The target is an antibiotic biosynthesis monooxygenase from Pseudomonadota.

Target sequence: MSIRVTLNCQVKANQFAELRPFLEANLPNVRGFKGNRKVTVLFDDASGEMLLDEEWASVEHHQSYIAFISENGVLAQLQSFLACAPDIKYFKTLDI

Starting nanobody (both chains numbered sequentially, without an antibody numbering scheme): EVQLVESGGGLVQAGGSLRLSCVASGIIKDNHILAWYRQPPGNERDWVATIFNEATHYADSVKGRFTVSRDNAKNTLYLQMNSLEPEDTATYYCWDFQRSIWGQGTLVTVSS

Predicted structure:
């Protein structure tokens, strides 16, 4: 059973062009981390909103990834592009 | 529910120092990701510093001047701000990543 994780991020005005290379450099590390099954990046040009839409084996696997990037400074670097802290939510897929 | 309350803000002259506190109503552990953000008047909220275990990270604009720390026994996050500049004028917020909660903010005004 997997879990869906969403990170809703408000990107600071005019900073997506600098954020994009950072994402491109770091997404392989997310996709290679134990328990990650998928990461999709969505962006709304009009609002500056970015959605990281992810699938993980469990909440615990995602929390382990968050701890890893907190320690090595990747989370801090992501935060530097954002106008607010990421809004993180966990969902399970309903069979309906 | 855990709440965060910031304090220690005020009016200070450029070159001065302030120490901000953020007291949590619940337990803080080393593996909690805690951060400071600030919102200058009329601008977007902006990241300042993050602490996780012993690791600390800072925005370039505050590196060398600000120090984030915590005292888990007191459930308190600190921001020591030295060599303050007028550009540091903002409402300062603490944030708890795991709980996704913000404090209400404390205003810092740095005069020339």
């Amino acid at each position: 059973m997997s879990i869906r994780v969403t990170l809703n991020c408000q990107v600071k005005a005019n900073q997506f062009a600098e954020l994009r290379p950072f994402l491109e450099a770091n997404l392989p590390n997310v996709r290679g981390f134990k328990g990650n099954r998928k990461v999709t990046v969505l962006f709304d040009d009009a609002s500056g909103e970015m959605l990281l839409d992810e699938e993980w084996a469990s909440v615990e696997h995602h929390q382990s990834y968050i701890a890893f990037i907190s320690e090595n400074g990747v989370l801090a670097q992501l935060q530097s592009f954002l106008a607010c802290a990421p809004d993180i939510k966990y969902f399970k897929t309903l069979d309906i | 529910e855990v709440q965060l309350v910031e304090s220690g803000g005020g009016l200070v002259q450029a070159g001065g120092s302030l120490r901000l506190s953020c007291v949590a109503s619940g337990i803080i552990k080393d593996n909690h990701i805690l951060a400071w953000y600030r919102q200058p008047p009329g601008n977007e909220r902006d990241w300042v510093a993050t602490i996780f275990n012993e690791a600390t990270h800072y925005a370039d604009s505050v590196k060398g001047r600000f120090t984030v720390s915590r005292d888990n026994a007191k459930n308190t996050l600190y921001l020591q701000m030295n060599s303050l500049e007028p550009e540091d004028t903002a409402t300062y917020y603490c944030w708890d990543f795991q709980r996704s909660i913000w404090g209400q903010g404390t205003l810092v005004t740095v005069s020339s």

All structures and binding changes described here are computational predictions, not measurements.

The first variant carries N53R in CDR2, where the binder's Asn53 only grazes target Glu71. The mutation is predicted to strengthen binding. Arg53 forms a salt bridge with Glu71, and its longer reach and positive charge probably explain the gain. This variant becomes the current lead.

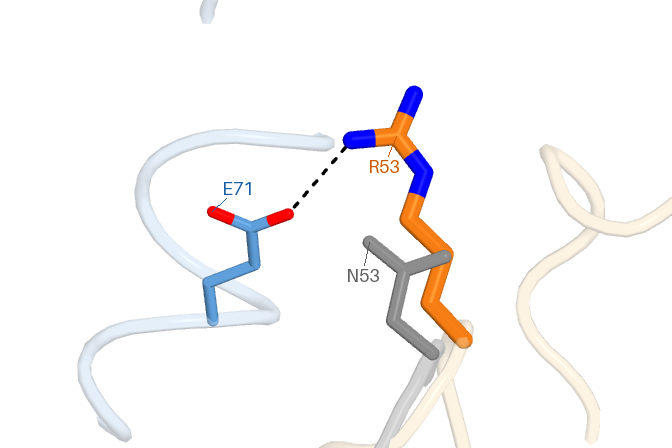
N53R beside target Glu71, with the old side chain in gray, the new one in orange and target residues in blue. Here and below, any dashes link polar atoms that lie close in one sampled model; the description keeps to bonds found in a majority of the models.

H57Y replaces a CDR2 histidine that rests against target Gly73 and Ala76. Predicted binding is weaker, and the mutation is set aside. Tyr57 keeps that packing and adds hydrogen bonds to the target backbone at Ser70, Glu71 and Gly73, so the contacts do not explain the loss.

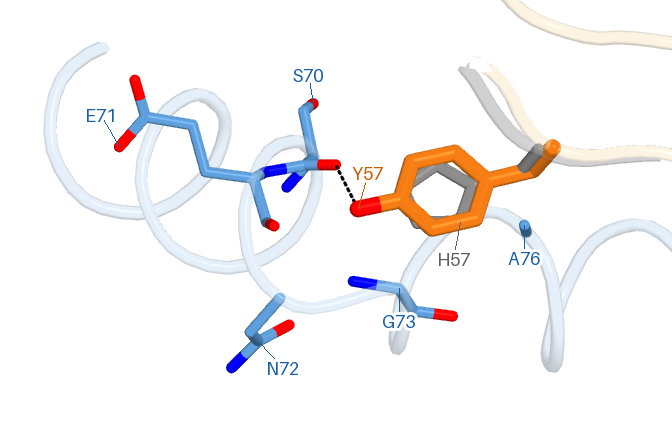
H57Y with target Ser70, Glu71, Asn72, Gly73 and Ala76.

The next variant combines R53Y and A55K in CDR2 with W95F and F97W in CDR3. In the current lead, Arg53 pairs with target Glu71, Ala55 brushes Ser70 and Glu71, Trp95 lies on Ala85, and Phe97 contacts Ile66 and Ile88. The predicted effect is strongly negative, and the set is dropped. The complex cannot be modelled reliably. Removing the salt bridge may contribute, but no single mutation can be blamed.

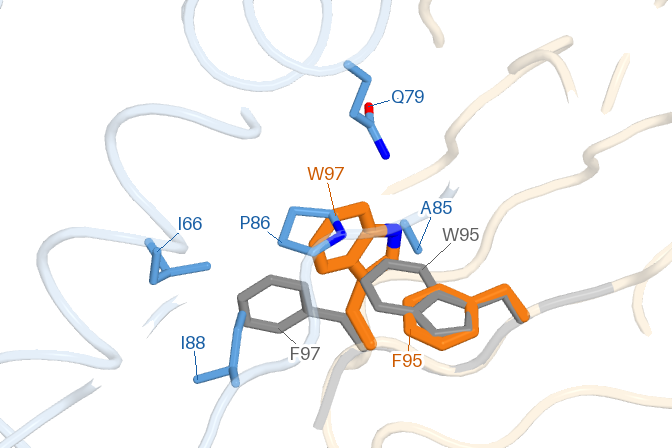
F97W and W95F, overlaid on the earlier pose, with target Ile66, Gln79, Ala85, Pro86 and Ile88.

F97L alone alters the CDR3 residue that sits against target Ile66 and Ile88. It is predicted to be harmless, with no clear gain, so the current lead keeps Phe97. Leu97 reaches the same isoleucines, which suggests that this patch needs hydrophobic contact but not an aromatic ring.

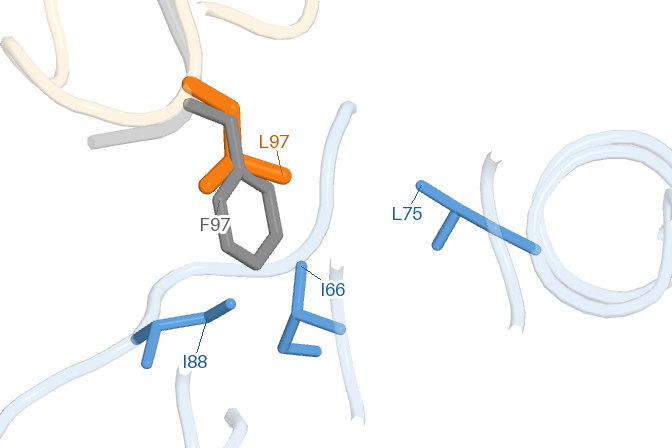
F97L with target Ile66, Leu75 and Ile88.

F52W enlarges the CDR2 ring that lies along target helix residues Ala67, Ser70 and Glu71. The mutation is expected to reduce affinity sharply and is not kept. Trp52 touches the same residues, and the binder's Trp95 gains contact with target Pro86, but Arg53 loses its salt bridge to Glu71. The bulkier indole may disturb the fit of the neighboring arginine.

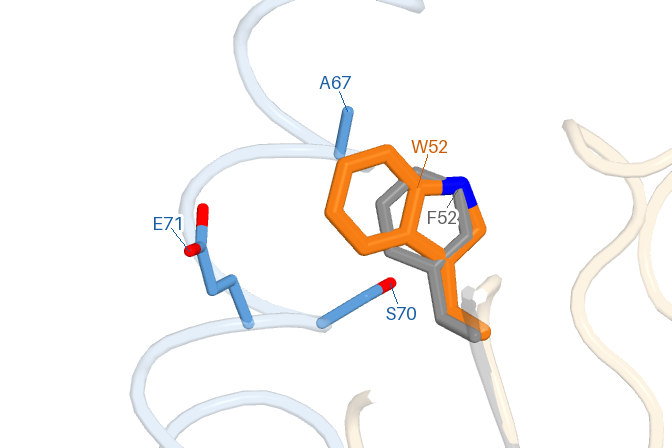
F52W with target Ala67, Ser70 and Glu71.

I33V, F52Y, R53K and F97R are introduced together. Ile33 in CDR1 contacts target Ile66, Ser70 and Leu75, Phe52 covers Ala67, Ser70 and Glu71, Arg53 pairs with Glu71, and Phe97 meets Ile66 and Ile88. Predicted binding is much weaker, so the current lead stands. No dependable pose emerges. A charged arginine at binder position 97 would be a poor match for the target isoleucines, though its effect is not isolated.

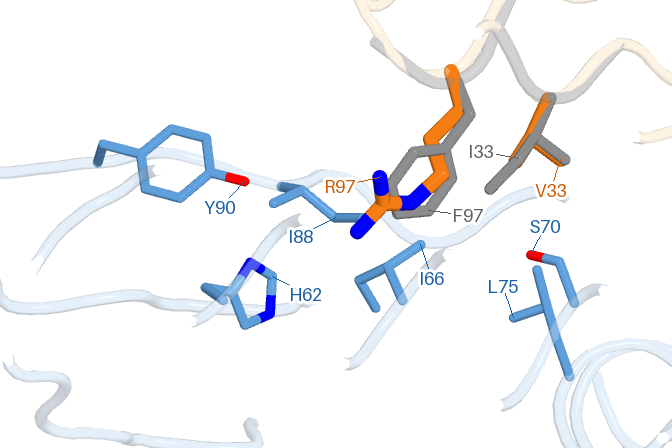
F97R and I33V, overlaid on the earlier pose, with target His62, Ile66, Ser70, Leu75, Ile88 and Tyr90.

Another variant joins T50F, F52A, R53L and F97L. Thr50 in CDR2 hydrogen-bonds to target Gln79, Phe52 and Arg53 engage the helix around Glu71, and Phe97 rests on Ile66 and Ile88. The combination is predicted to be very harmful and is discarded. Its placement on the target is uncertain. Since F97L is tolerated alone, the likelier cause lies in CDR2, which gives up a hydrogen-bonding hydroxyl, a packing ring and a charge at once.

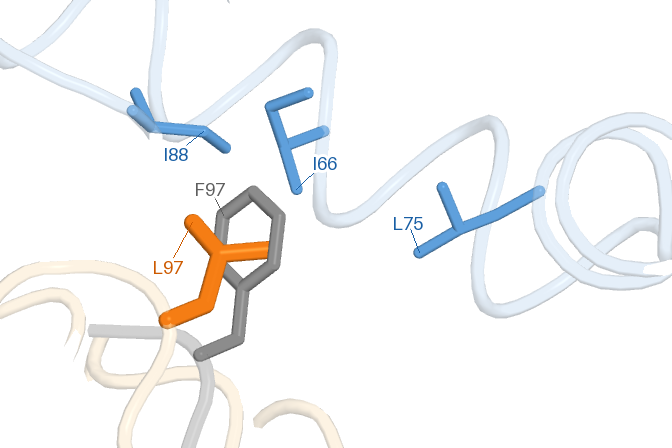
F97L with target Ile66, Leu75 and Ile88.

S100Y changes a CDR3 serine that makes only slight contact with target Ile88. It is predicted to weaken binding, and Ser100 stays. Tyr100 leans on target Asp87, while the salt bridge between binder Arg53 and target Glu71 disappears. Accommodating the large ring may move the binder enough to disturb CDR2.

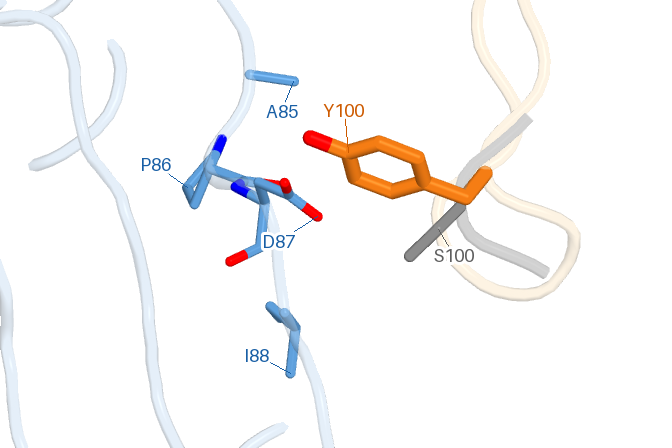
S100Y with target Ala85, Pro86, Asp87 and Ile88.

R53G, H57F, Q98N and S100A come next. Arg53 pairs with target Glu71 and His57 rests on Gly73 and Ala76, while Gln98 and Ser100 in CDR3 skim Gln63 and Ile88, respectively. The predicted effect is negative, and none is retained. The binder adopts a different pose: Phe57 lies on target Gln63, Ser64 and Ala67, Asn98 hydrogen-bonds to the Pro86 backbone, Ala100 touches Gln79, and Gly53 has no lasting contact. The new contacts apparently do not make up for the original arrangement.

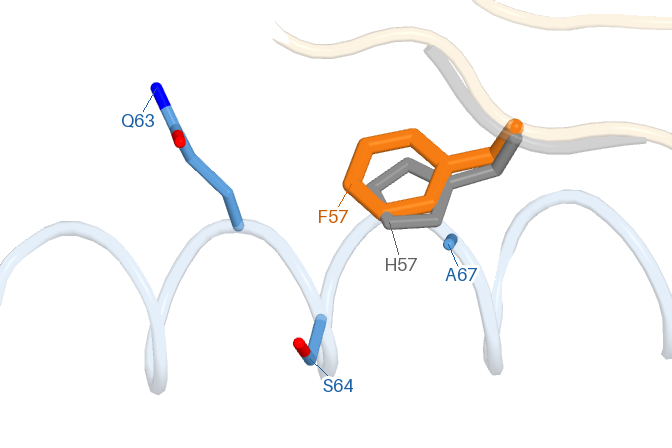
H57F with target Gln63, Ser64 and Ala67, with the old binder overlaid on the new pose.

The following variant combines I33V, H57Y, F97L and Q98K. Beforehand, Ile33 contacts target Ile66, Ser70 and Leu75, His57 contacts Gly73 and Ala76, Phe97 meets Ile66 and Ile88, and Gln98 grazes Gln63. The set is expected to enhance affinity, and all four mutations enter the current lead. Val33 touches only Leu75, while Leu97 and Lys98 keep the contacts of their predecessors. Tyr57 retains its packing and hydrogen-bonds to the backbone of target Glu71 and Gly73. Because H57Y alone is predicted to be harmful and F97L neutral, the gain seems to depend on the combination or on I33V or Q98K, neither of which is tested singly.

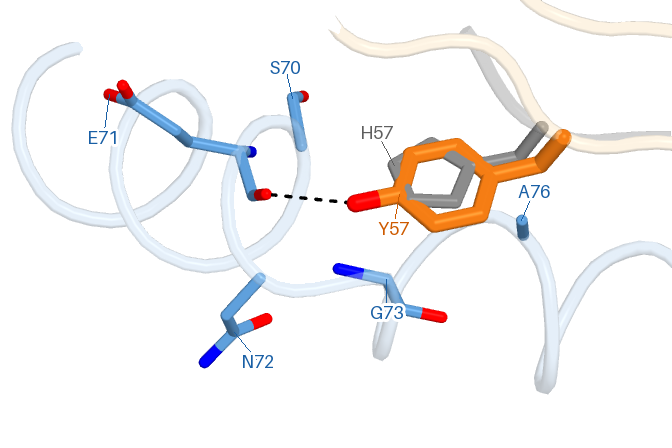
H57Y with target Ser70, Glu71, Asn72, Gly73 and Ala76.

S100N alters the CDR3 serine, which now sits at the edge of contact with target Asp87. Predicted binding is stronger, and the mutation is carried forward into the current lead. Asn100 hydrogen-bonds to Asp87. Its amide probably reaches a partner that serine is too short to engage, without the bulk of tyrosine.

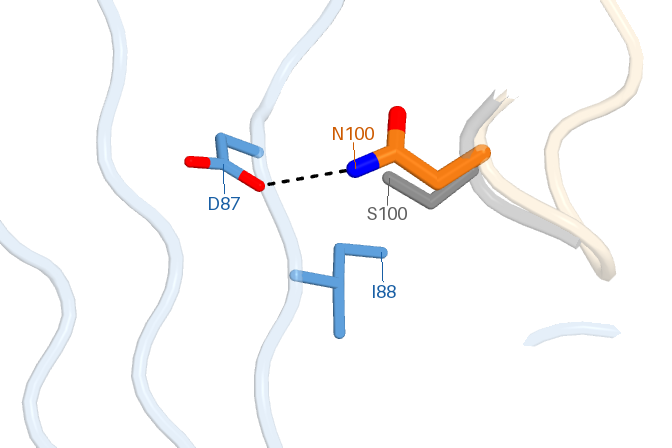
S100N with target Asp87 and Ile88.

V33S, T50A, R53F and N100T are applied together. Val33 touches target Leu75, Thr50 and Asn100 hydrogen-bond to Gln79 and Asp87, respectively, and Arg53 pairs with Glu71. These mutations are predicted to weaken binding greatly and are rejected. No reliable binding mode is found. The variant changes polar anchors in both CDR2 and CDR3, a plausible cause, although the individual costs are unknown.

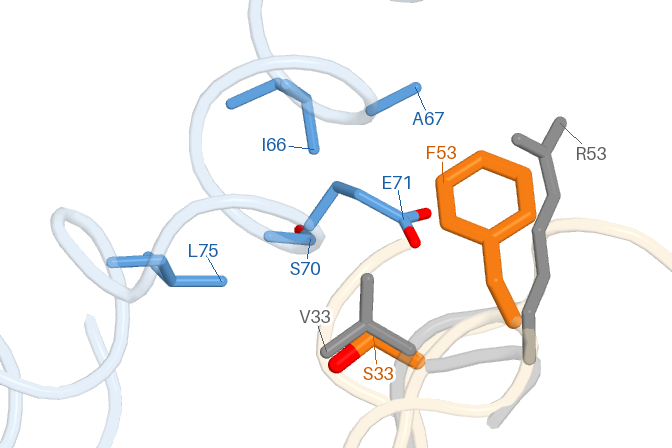
R53F and V33S, overlaid on the earlier pose, with target Ile66, Ala67, Ser70, Glu71 and Leu75.

A further variant carries F52M, Y57R, L97F and N100I. Phe52 and Tyr57 cover the target from Ala67 to Ala76, Leu97 meets Ile66 and Ile88, and Asn100 bonds to Asp87. Affinity is expected to fall steeply, and the current lead is unchanged. The pose shifts, leaving Met52 without a stable partner and Arg57 just brushing target Val59. Phe97 contacts target Gln63, Ile66 and Ile88, and Ile100 contacts Leu75. Binder Val33, Trp47 and Trp95 lose touch with target Leu75, Ser80 and Pro86, respectively. Replacing both CDR2 rings may loosen that loop's hold.

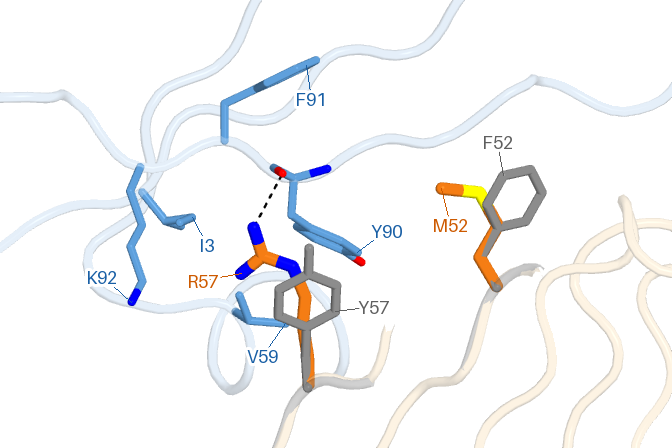
Y57R and F52M with target Ile3, Val59, Tyr90, Phe91 and Lys92, with the old binder overlaid on the new pose.

F52E, Y57A, K98Y and N100T form the next set. Phe52 lies on target Ala67, Ser70 and Glu71, Tyr57 engages Glu71, Gly73 and Ala76, Lys98 grazes Gln63, and Asn100 bonds to Asp87. The predicted effect is severely negative, so the set is abandoned. The binder cannot be placed with confidence. Both CDR2 rings are again absent, and a glutamate at position 52 could repel target Glu71, but these effects cannot be separated.

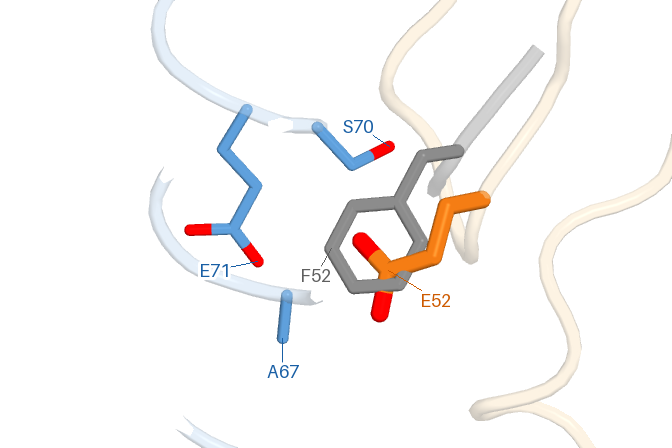
F52E with target Ala67, Ser70 and Glu71.

V33F, T50S, F52W and Y57L span CDR1 and CDR2. Val33 touches target Leu75, Thr50 bonds to Gln79, Phe52 lies beside Ser70, and Tyr57 bonds to the backbone of Glu71 and Gly73. Predicted binding is far weaker, and these mutations are not adopted. The model gives no trustworthy pose. F52W, already costly alone in an earlier lead, is a likely contributor, and Leu57 lacks tyrosine's hydrogen-bonding hydroxyl.

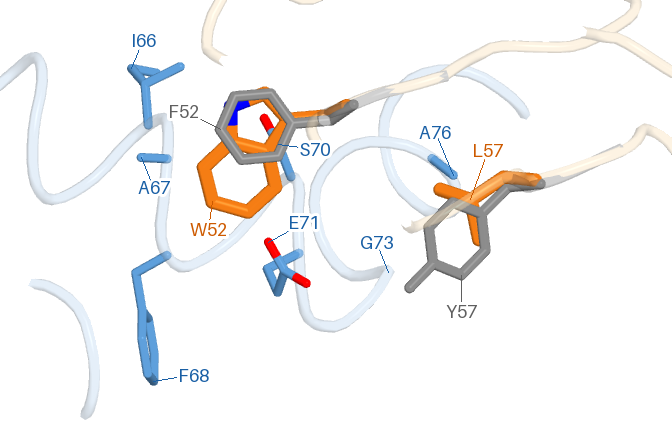
Y57L and F52W, overlaid on the earlier pose, with target Ile66, Ala67, Phe68, Ser70, Glu71, Gly73 and Ala76.

E54S replaces a CDR2 glutamate that has no persistent contact with the target. Predicted binding is essentially unchanged, and the current lead keeps Glu54. Ser54 also stays clear of the target, which probably explains why removing the charge matters little.

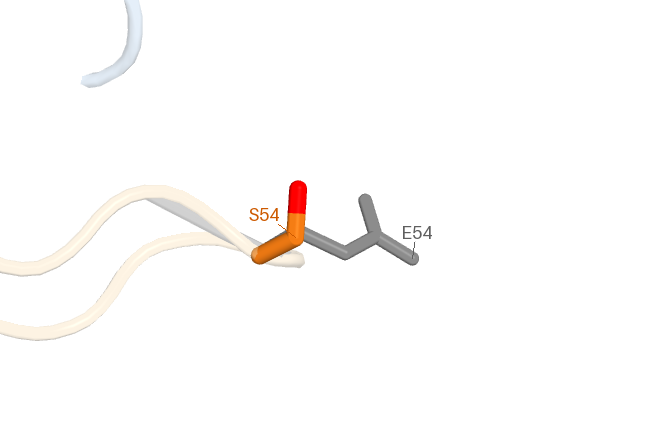
E54S, with no target residue close enough to be drawn.

N31S changes a CDR1 asparagine that likewise has no regular partner on the target. The predicted effect is neutral, and Asn31 remains. Ser31 makes no lasting contact either. Binder Val33 loses touch with target Leu75, suggesting that this contact contributes little.

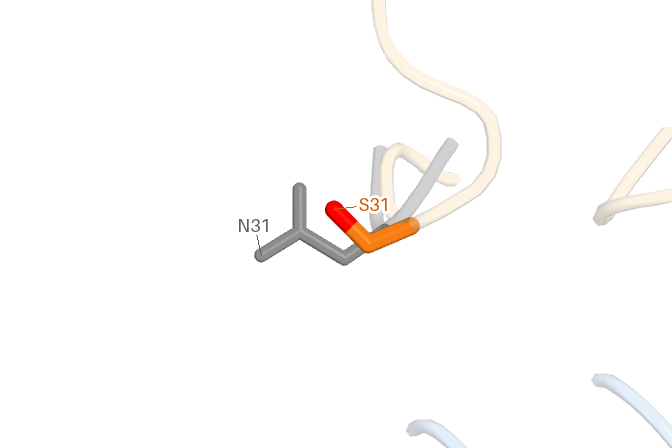
N31S, with no target residue close enough to be drawn.

V33Y puts a large aromatic residue in place of the CDR1 valine that touches target Leu75. The mutation is predicted to be harmless but no improvement, so Val33 is retained. Tyr33 contacts target Ser70, Leu75 and Gln79, and hydrogen-bonds to Gln79 and the Ala76 backbone. Meanwhile, binder Thr50 loses its bond to Gln79, and Trp95 and Leu97 lose contact with target Pro86 and Ile88, respectively. The gains and losses appear to cancel.

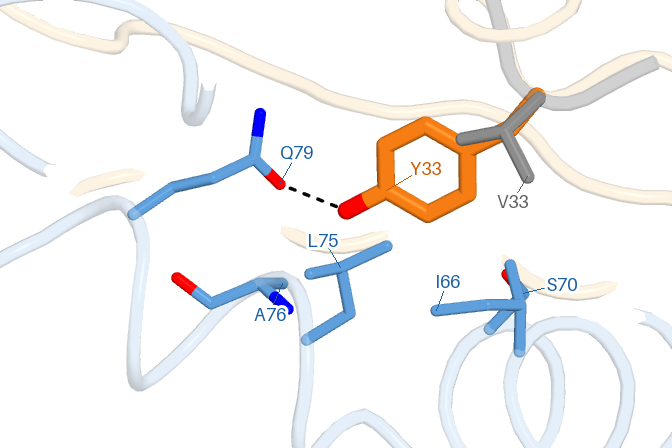
V33Y with target Ile66, Ser70, Leu75, Ala76 and Gln79.

V33A, R53E, Y57I and W95H are tested together. Val33 touches target Leu75, Arg53 pairs with Glu71, Tyr57 engages Glu71, Gly73 and Ala76, and Trp95 covers Ala85 and Pro86. The combination is expected to reduce affinity substantially and is dropped. No well-defined complex results. Glu53 would face the like charge of target Glu71, and the other mutations shrink packing side chains, so several causes are plausible.

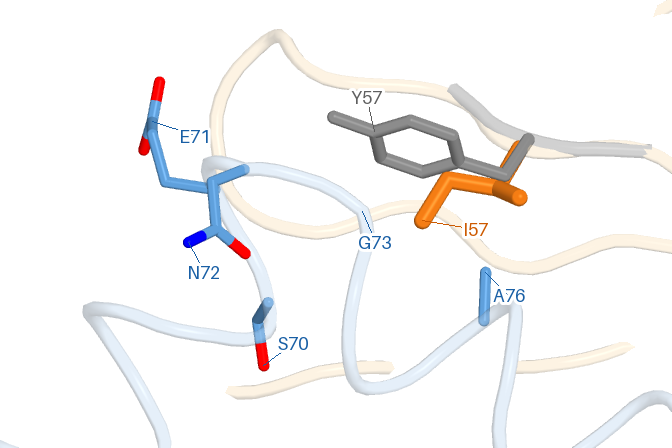
Y57I, overlaid on the earlier pose, with target Ser70, Glu71, Asn72, Gly73 and Ala76.

The best design overall carries I33V, N53R, H57Y, F97L, Q98K and S100N. Its predicted binding is much stronger than that of the starting nanobody, and its interface is modelled with confidence.

Final sequence: EVQLVESGGGLVQAGGSLRLSCVASGIIKDNHVLAWYRQPPGNERDWVATIFREATYYADSVKGRFTVSRDNAKNTLYLQMNSLEPEDTATYYCWDLKRNIWGQGTLVTVSS

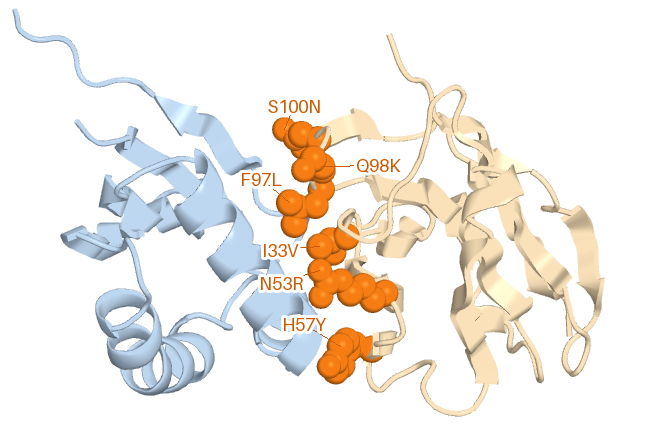
The final complex, with the target in pale blue, the binder in pale orange and the side chains that differ from the start as orange spheres.

Against this target, the predictions favor a binder with polar anchors in CDR2 and CDR3 and closely fitted packing between them. The clearest preferences are arginine at binder position 53, facing target Glu71, and a modestly sized hydrogen-bond donor, asparagine, at position 100, facing target Asp87. Phenylalanine suits position 52, along the target helix at Ala67, Ser70 and Glu71. Position 97 accepts either leucine or phenylalanine against target Ile66 and Ile88. Tyrosine at position 57 bonds to the target backbone, but is favored only in the company of Val33, Leu97 and Lys98. Position 33 tolerates valine or tyrosine beside target Leu75, and positions 31 and 54 accept serine with little predicted effect.

The rest of the modelled interface comes from the binder's Thr50, Trp95 and framework. Thr50 and Tyr37 hydrogen-bond to target Gln79, Trp47 lies on Ala76, Gln79 and Ser80, and Asp46 pairs with Lys12. Binder Tyr37, Glu44, Trp95 and Trp102 together cover the target loop from Ala83 to Pro86. None of these residues is mutated alone, so their individual importance remains untested.

The predictions argue against tryptophan at position 52 and tyrosine at position 100, each of which comes with loss of the salt bridge to target Glu71. They also disfavor replacing several anchoring residues at once, particularly when Phe52 or Arg53 is among them. An added contact is most promising when it leaves the existing ones in place, and even then it does not guarantee stronger predicted binding.